# A helical minibinder on the sheet of YkuK

The surface this binder covers is a stretch of β-sheet and its bordering loops on YkuK, an uncharacterized protein from Bacillus subtilis. The binder has 64 residues and lays its second helix across that surface.

Target sequence: MADSFLFYNLSEAQMTFQDVMERLKAFVQKDPRSSYVLSIGTDSQVYRDYTKFITALHLHRTGKGAWGCLKNHTVDRPIHSLREKISLETAYSQETAAHILDGHLMDITDLLLPFTGEGADLTFEVHLDIGKKGLTKDLIQEMTGRITSMGIEAKIKPDSYTAFSYANRFTK

Starting binder: MLTKEKVIEAAEEYDENPSNATHFDLWLAASIVYFESTDPDDRELAKAVVELLESGGDVMKYLQ

Co-folded model of the target and the binder:
Amino acid sequence: MADSFLFYNLSEAQMTFQDVMERLKAFVQKDPRSSYVLSIGTDSQVYRDYTKFITALHLHRTGKGAWGCLKNHTVDRPIHSLREKISLETAYSQETAAHILDGHLMDITDLLLPFTGEGADLTFEVHLDIGKKGLTKDLIQEMTGRITSMGIEAKIKPDSYTAFSYANRFTK
Amino acid sequence: MLTKEKVIEAAEEYDENPSNATHFDLWLAASIVYFESTDPDDRELAKAVVELLESGGDVMKYLQ
């Protein structure tokens, strides 16, 4: 239970979702004349006795910097089913995305609104660790449908960089 | 195990091909090294890289 609440980065451990939202707003307030991409993705690694999921929330100030944080989830068994892994990754990303949609996204866009004539904007995306090929075609439609039904843009491979960088980059 | 060499590789990729994807790859690699490494030099480098990325600073200049 406590593990599902807490985000962390190098500056702060044990951030609540409210702490995360305050940090996102503060980051935007420092330069409200910029273009921002807020992305959420979850990736997983299967170990002998458990499966670790990492959700990343990353706010990129295009060309100028970023702020980000991570949230761990652990299932106390190895998950070998591709469908089960992807469904959980999607669900963990949806959990974070739902909190942002619950009033907080408007707070950020309100900060940018006076400066839209100068190119200020916010793109909000959920990234999914699924490809267009193979036996996951029906799964692609199901998982992207879950995200788009929330009113959020879904990205898949190769554009879903927040969803697959952890396992792919760090297992070699 | 991630090491500072992986952070440096990601930094070189970001420098050569700057994008949201390469920026995030570097940010994540450095974050993971910071949290998972037991080598204080690796942790110090990783922390500096994350701070530079978040402020829009010059990572390659730091790594020289």
């Amino acid at each position: 239970m406590a593990d599902s609440f807490l985000f962390y980065n190098l500056s702060e451990a044990q951030m609540t979702f409210q702490d995360v939202m305050e940090r996102l707003k503060a980051f935007v307030q420092k330069d409200p004349r910029s273009s921002y991409v807020l992305s959420i993705g979850t990736d997983s690694q299967v170990y002998r006795d458990y499966t670790k999921f990492i959700t990343a929330l990353h706010l990129h100030r295009t060309g100028k910097g970023a702020w980000g944080c991570l949230k761990n989830h652990t299932v106390d068994r190895p998950i070998h089913s591709l469908r089960e892994k992807i469904s959980l990754e999607t669900a963990y990303s949806q959990e974070t995305a739902a909190h942002i949609l619950d009033g907080h996204l408007m707070d950020i866009t309100d900060l940018l609104l006076p400066f839209t004539g100068e190119g200020a904007d916010l793109t909000f995306e959920v990234h999914l660790d699924i490809g267009k090929k193979g036996l996951t075609k029906d799964l692609i439609q199901e998982m992207t449908g879950r995200i788009t039904s929330m009113g959020i843009e879904a990205k898949i491979k190769p554009d879903s960089y927040t969803a697959f960088s952890y396992a792919n980059r760090f297992t070699k | 195990m991630l090491t500072k060499e992986k952070v440096i590789e990601a930094a070189e990729e970001y420098d050569e091909n700057p994008s949201n994807a390469t920026h995030f790859d570097l940010w994540l690699a450095a974050s993971i090294v910071y949290f998972e490494s037991t080598d204080p030099d690796d942790r110090e480098l990783a922390k500096a890289v994350v701070e530079l990325l978040e402020s829009g600073g010059d990572v390659m200049k730091y790594l020289q």

All structures and outcomes here are computed predictions, plausible but never checked by measurement. Each mutant carries one or more swaps in the binder and is compared with the incumbent, the best design so far, from which it is made.

## The rim and the central helix

Binder G56, in a loop, makes a backbone hydrogen bond with target K64. Would you class G56->T as affinity-enhancing, affinity-reducing or neutral?

Neutral, by prediction. The threonine rests against target K64, while the backbone bonds from binder positions 56 and 54 disappear. These rim bonds seem dispensable, and the starting design remains the incumbent.

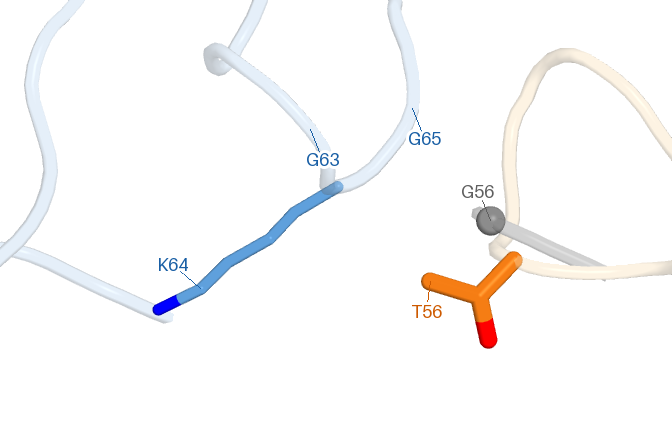
G56->T, with the old residue in gray, the new side chain in orange and target G63, K64 and G65 in blue. Throughout, dashed lines are the polar contacts of just the one model drawn; the discussion ignores those that don't recur across predictions.

Binder L2 touches target F170, and binder F24 lies among target A56, H58, Y161, T162 and S165. Binder D25 bonds to target S165 and R169, while binder S55 grazes target K64. What would you expect L2->Y + F24->Y + D25->Y + S55->E to do to binding?

Probably nothing, the model says. Positions 2, 24 and 55 keep their partners, and Y25 lies against target Y161, S165 and R169. Binder E13 takes over the salt bridge to that arginine, perhaps compensating for the missing aspartate.

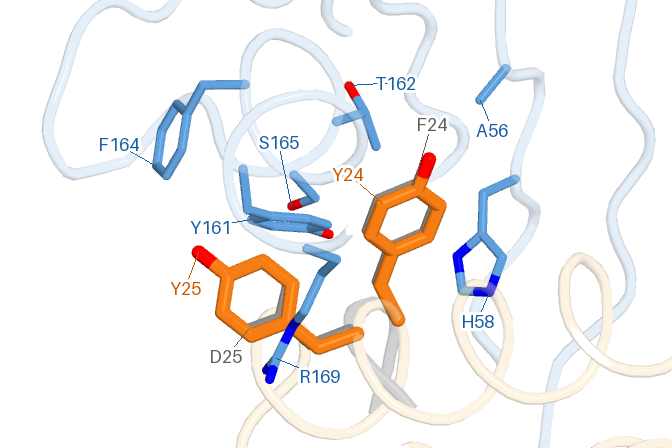
F24->Y and D25->Y among target A56, H58, Y161, S165 and R169.

Binder E12 has no lasting target contact, and binder A29 touches target R169. Where does E12->R + A29->I stand relative to the incumbent?

Level with it in predicted binding. R12 finds no partner, and I29 meets the same arginine. Nearby binder residues exchange target S165 for target F164 and Y166, so the added bulk appears only to shuffle contacts.

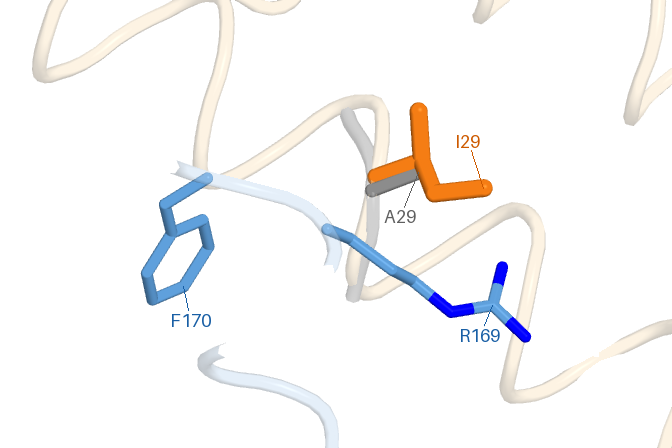
A29->I beside target R169 and F170.

## The loop around target L10

Binder F35 covers target Y8, N9 and L10. Is F35->L affinity-enhancing, affinity-reducing or neutral?

It is computed to be neutral. Leucine loses target L10 but still reaches the other two residues, which suggests that an aromatic ring is optional here.

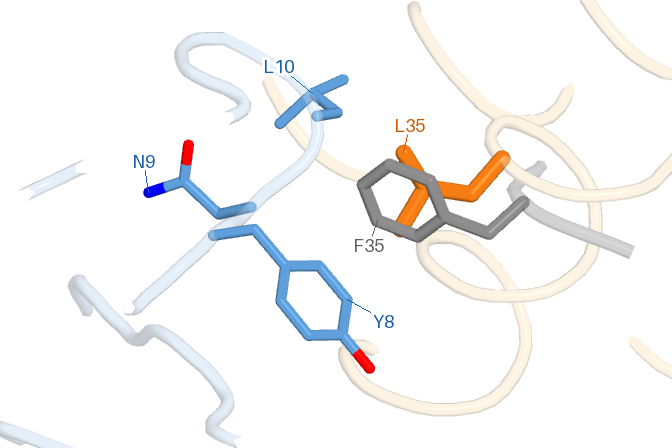
F35->L beside target Y8, N9 and L10.

Besides F35 on that loop, binder V50 touches target L10, binder S31 brushes target L10 and L70, and binder M60 has no regular partner. What might S31->T + F35->L + V50->K + M60->L do to binding strength?

Probably weaken it, according to the model. L35 now reaches only target Y8, while the other changed positions keep their contacts. Since F35->L alone is neutral, suspicion falls on its companions or the combination. A charged K50 against the target's greasy L10 is one possible cost.

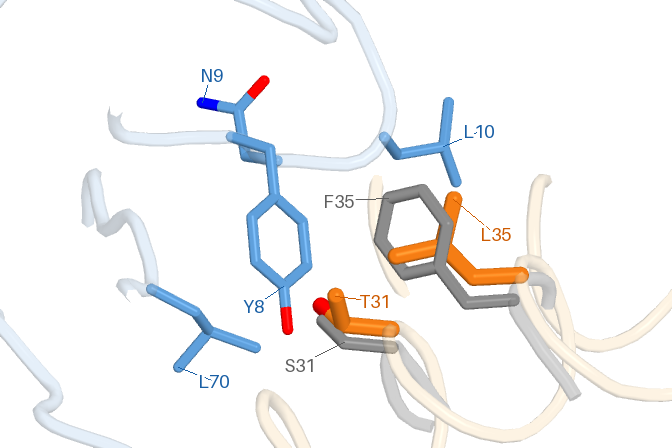
F35->L and S31->T near target Y8, N9, L10 and L70.

Binder K47, like F35, leans on target L10. Where would you place F35->Q + K47->N against the incumbent?

Far behind in predicted binding. Q35 holds only target Y8, the shorter N47 hardly reaches target L10, and binder W27 loses target H58. Withdrawing two nonpolar contacts from the same leucine may explain the drop, though neither swap is tested alone.

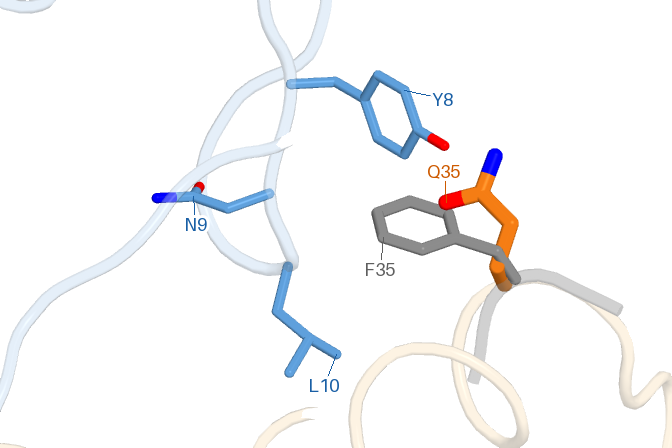
F35->Q beside target Y8, N9 and L10.

F35->Y adds a hydroxyl to the ring that covers target Y8, N9 and L10. Does this mutant enhance affinity, reduce it or leave it alone?

Predicted affinity is about unchanged. Y35 hydrogen-bonds to the backbone of target N9 and L10 and reaches target M1. Such bonds may merely repay the cost of taking polar groups out of water, and bonds to target S165 and K64 are lost elsewhere.

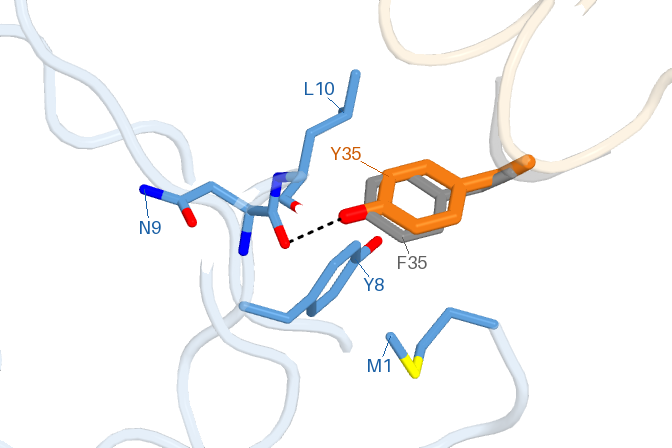
F35->Y with target M1, Y8, N9 and L10.

F35->K replaces the same ring on the same loop with a flexible, charged chain. What effect on binding would you expect, if any?

Probably none, in the model. K35 touches only target Y8, while binder E9 gains salt bridges to target R169 and K172. Since Q35 makes equally sparse contact, the earlier large drop is unlikely to come from losing the ring alone.

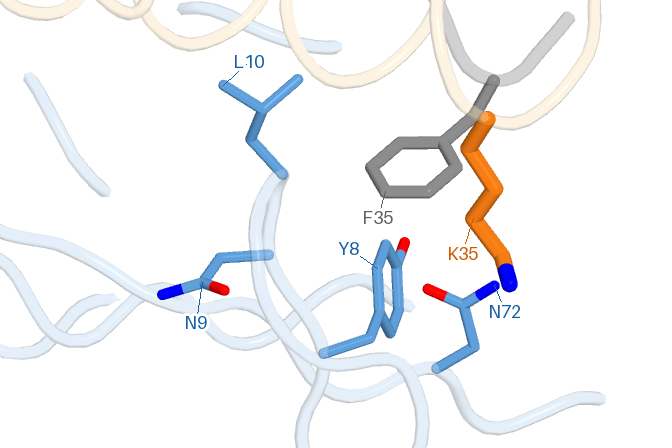
F35->K with target Y8, N9, L10 and N72.

## The sheet around target H58

Binder W27 spans target H58, G68, C69 and L70, and binder A21 touches target Y161. Binder V50 rests on target L10, which binder A46 only skims. Where does A21->Y + W27->F + A46->L + V50->D stand against the incumbent?

Behind it, by prediction. Y21 adds target F164 and L46 gains nothing, while F27 keeps only target G68 and L70. D50 sets a charge against target L10, and binder K47 leaves that leucine. Either the smaller ring or the carboxylate could be responsible.

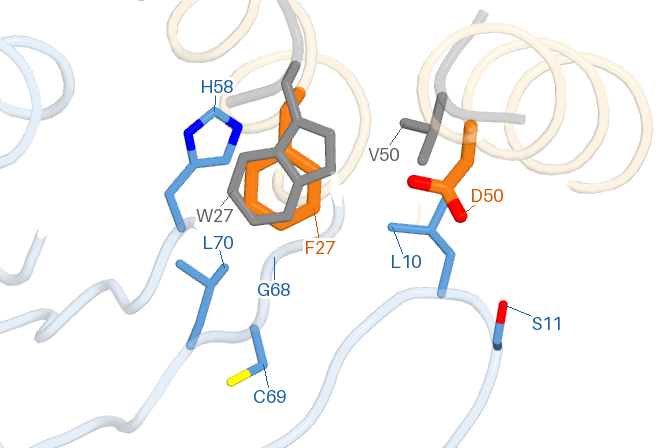
W27->F and V50->D with target L10, H58, G68, C69 and L70.

Binder L53 makes only glancing contact with target G65 and A66. How would you classify the effect of L53->Y on affinity?

Affinity-reducing, as modelled. Y53 hydrogen-bonds to target H58 and settles on target A66, but binder N20 loses its hold on target H60, hydrogen bond included. The larger side chain may buy its new contacts at the expense of a more useful one.

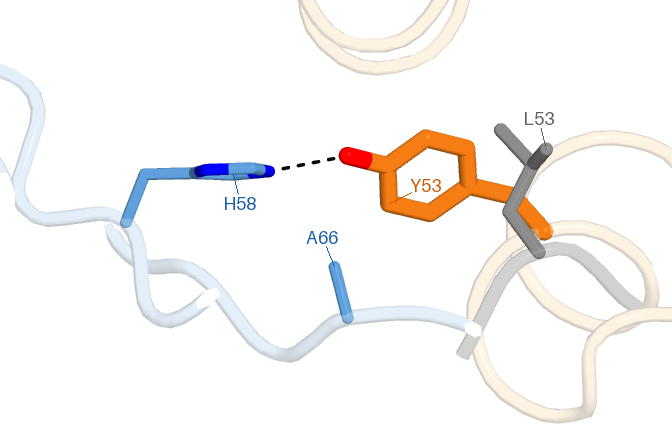
L53->Y beside target H58 and A66.

## Along the central helix and its flanks

Binder Y34 is another neighbor of target L10. What should Y34->H do to the strength of binding?

Probably nothing, the computation suggests. Histidine still lies against the leucine, so a smaller ring seems sufficient. No swap has yet been carried forward.

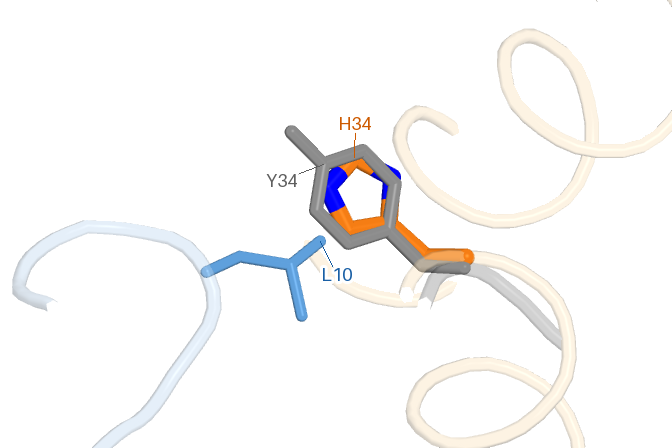
Y34->H beside target L10.

Binder L2 sits on target F170, and binder F35 on target Y8, N9 and L10. Where does L2->T + F35->L stand relative to the incumbent?

Ahead in predicted binding, and it becomes the incumbent. T2 keeps target F170, L35 touches only target Y8, and binder K6 now lies against target R169 and F170, bonding to the arginine's backbone. With F35->L neutral alone, L2->T seems to matter, at least in this pairing. The same K6 contacts appear in the unsuccessful mutant containing V50->K, however, so they do not fully explain the gain.

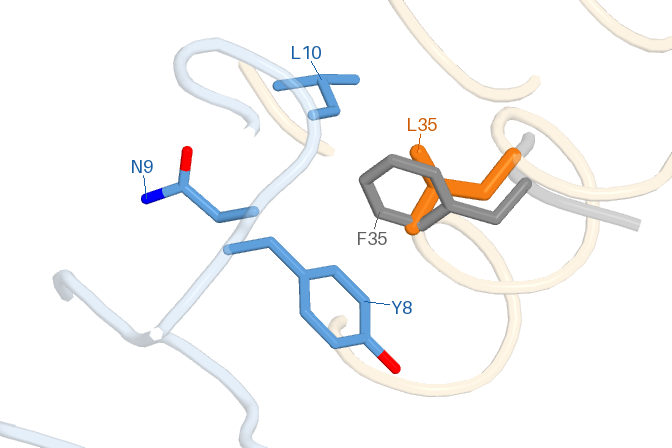
F35->L, from the double mutant, with target Y8, N9 and L10.

In this incumbent, T2 touches target F170 and binder L35 touches target Y8, while binder L26 and S31 have no stable target contact. Is T2->L + L26->A + S31->A + L35->F affinity-enhancing, affinity-reducing or neutral?

Affinity-enhancing, by prediction, and it takes over. Both previous swaps are undone, leaving only the two alanines different from the start. F35 again covers its loop, A31 grazes target L10 and L70, and binder H23 hydrogen-bonds to target H58. Alanine favors helices and takes little room, so the pair may help the central helix seat itself, though their contributions cannot be separated.

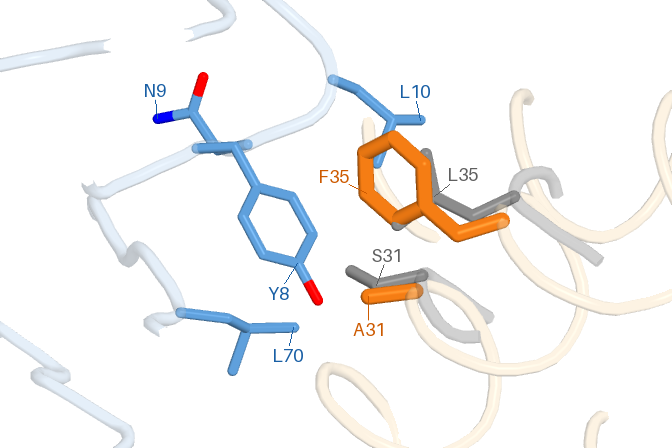
L35->F and S31->A near target Y8, N9, L10 and L70.

## The opening turns of the central helix

Binder D25 forms a salt bridge with target R169. What would you expect D25->N, similar in shape but uncharged, to do to binding?

Probably strengthen it, the model says, and the swap is kept. The binder shifts on the target: N25 rests on target P158, and binder L2 and K6 release target F170. Binder N20 gains hydrogen bonds to target S39 and E125, and binder F24 also reaches that serine. Removing the charge may free the helix to settle on the sheet. Yet the earlier mutant containing D25->Y also loses the charge and gains nothing, so size or the surrounding swaps probably matter too.

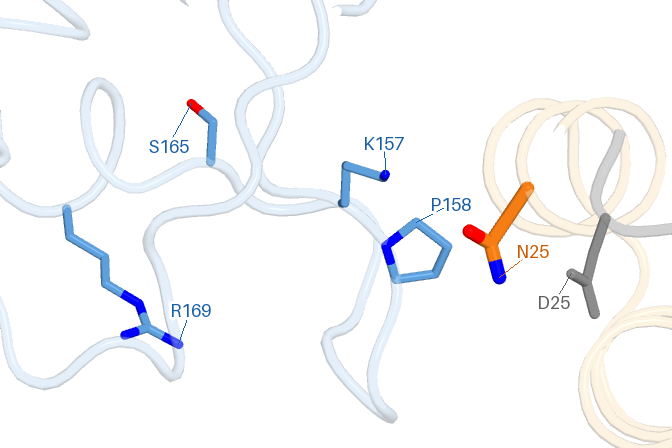
D25->N with target K157, P158, S165 and R169.

Binder N20 now touches target V37 and hydrogen-bonds to target S39, H60 and E125. Where would N20->Y stand against the incumbent?

Far behind in predicted binding. Y20 lies against target V37, H60, T62 and Y161 but hydrogen-bonds only to the threonine. The binder moves again, its H23 leaving target H58 and its F24 leaving target S39. A bulky ring apparently cannot replace a compact amide that both donates and accepts hydrogen bonds.

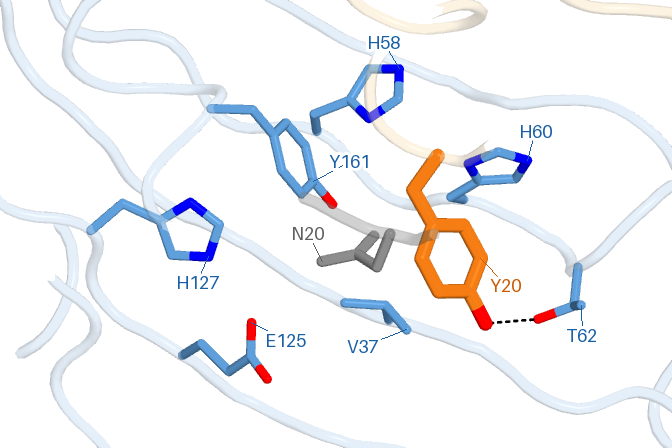
N20->Y among target V37, H58, H60, T62, E125 and Y161.

## The whole interface

The best design carries D25->N + L26->A + S31->A and is predicted to bind far better than the start, with a confidently modelled interface.

Final binder: MLTKEKVIEAAEEYDENPSNATHFNAWLAAAIVYFESTDPDDRELAKAVVELLESGGDVMKYLQ

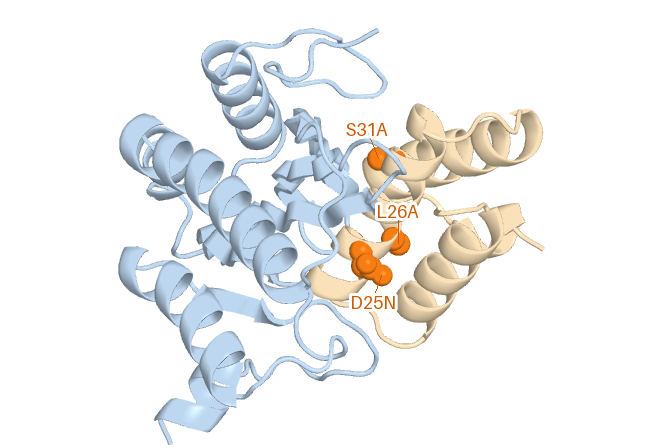
The final complex, with the target in pale blue, the binder in pale orange and side chains that differ from the start as orange spheres.

The predictions favor a central helix that lays large aromatics on the sheet: binder F24 over target S39, I40, G41, A56, H58 and H127, and binder W27 over target H58 and G68 to L70. Neither is varied alone, so their importance is inferred mainly from contacts. Binder L28 and I32 extend this nonpolar face, while binder H23 bonds to target H58 and binder E36 pairs with target K52.

They also favor a small amide at binder position 20, asparagine over aspartate at 25, and alanines together at 26 and 31. Around target L10, they prefer nonpolar cover from binder Y34, F35, V50 and the long stem of K47, although positions 34 and 35 each tolerate some change. They disfavor tyrosine at 20 or 53 and, less certainly because the swaps come in groups, a charge at 50, a smaller ring at 27, or polar amides at 35 and 47 together.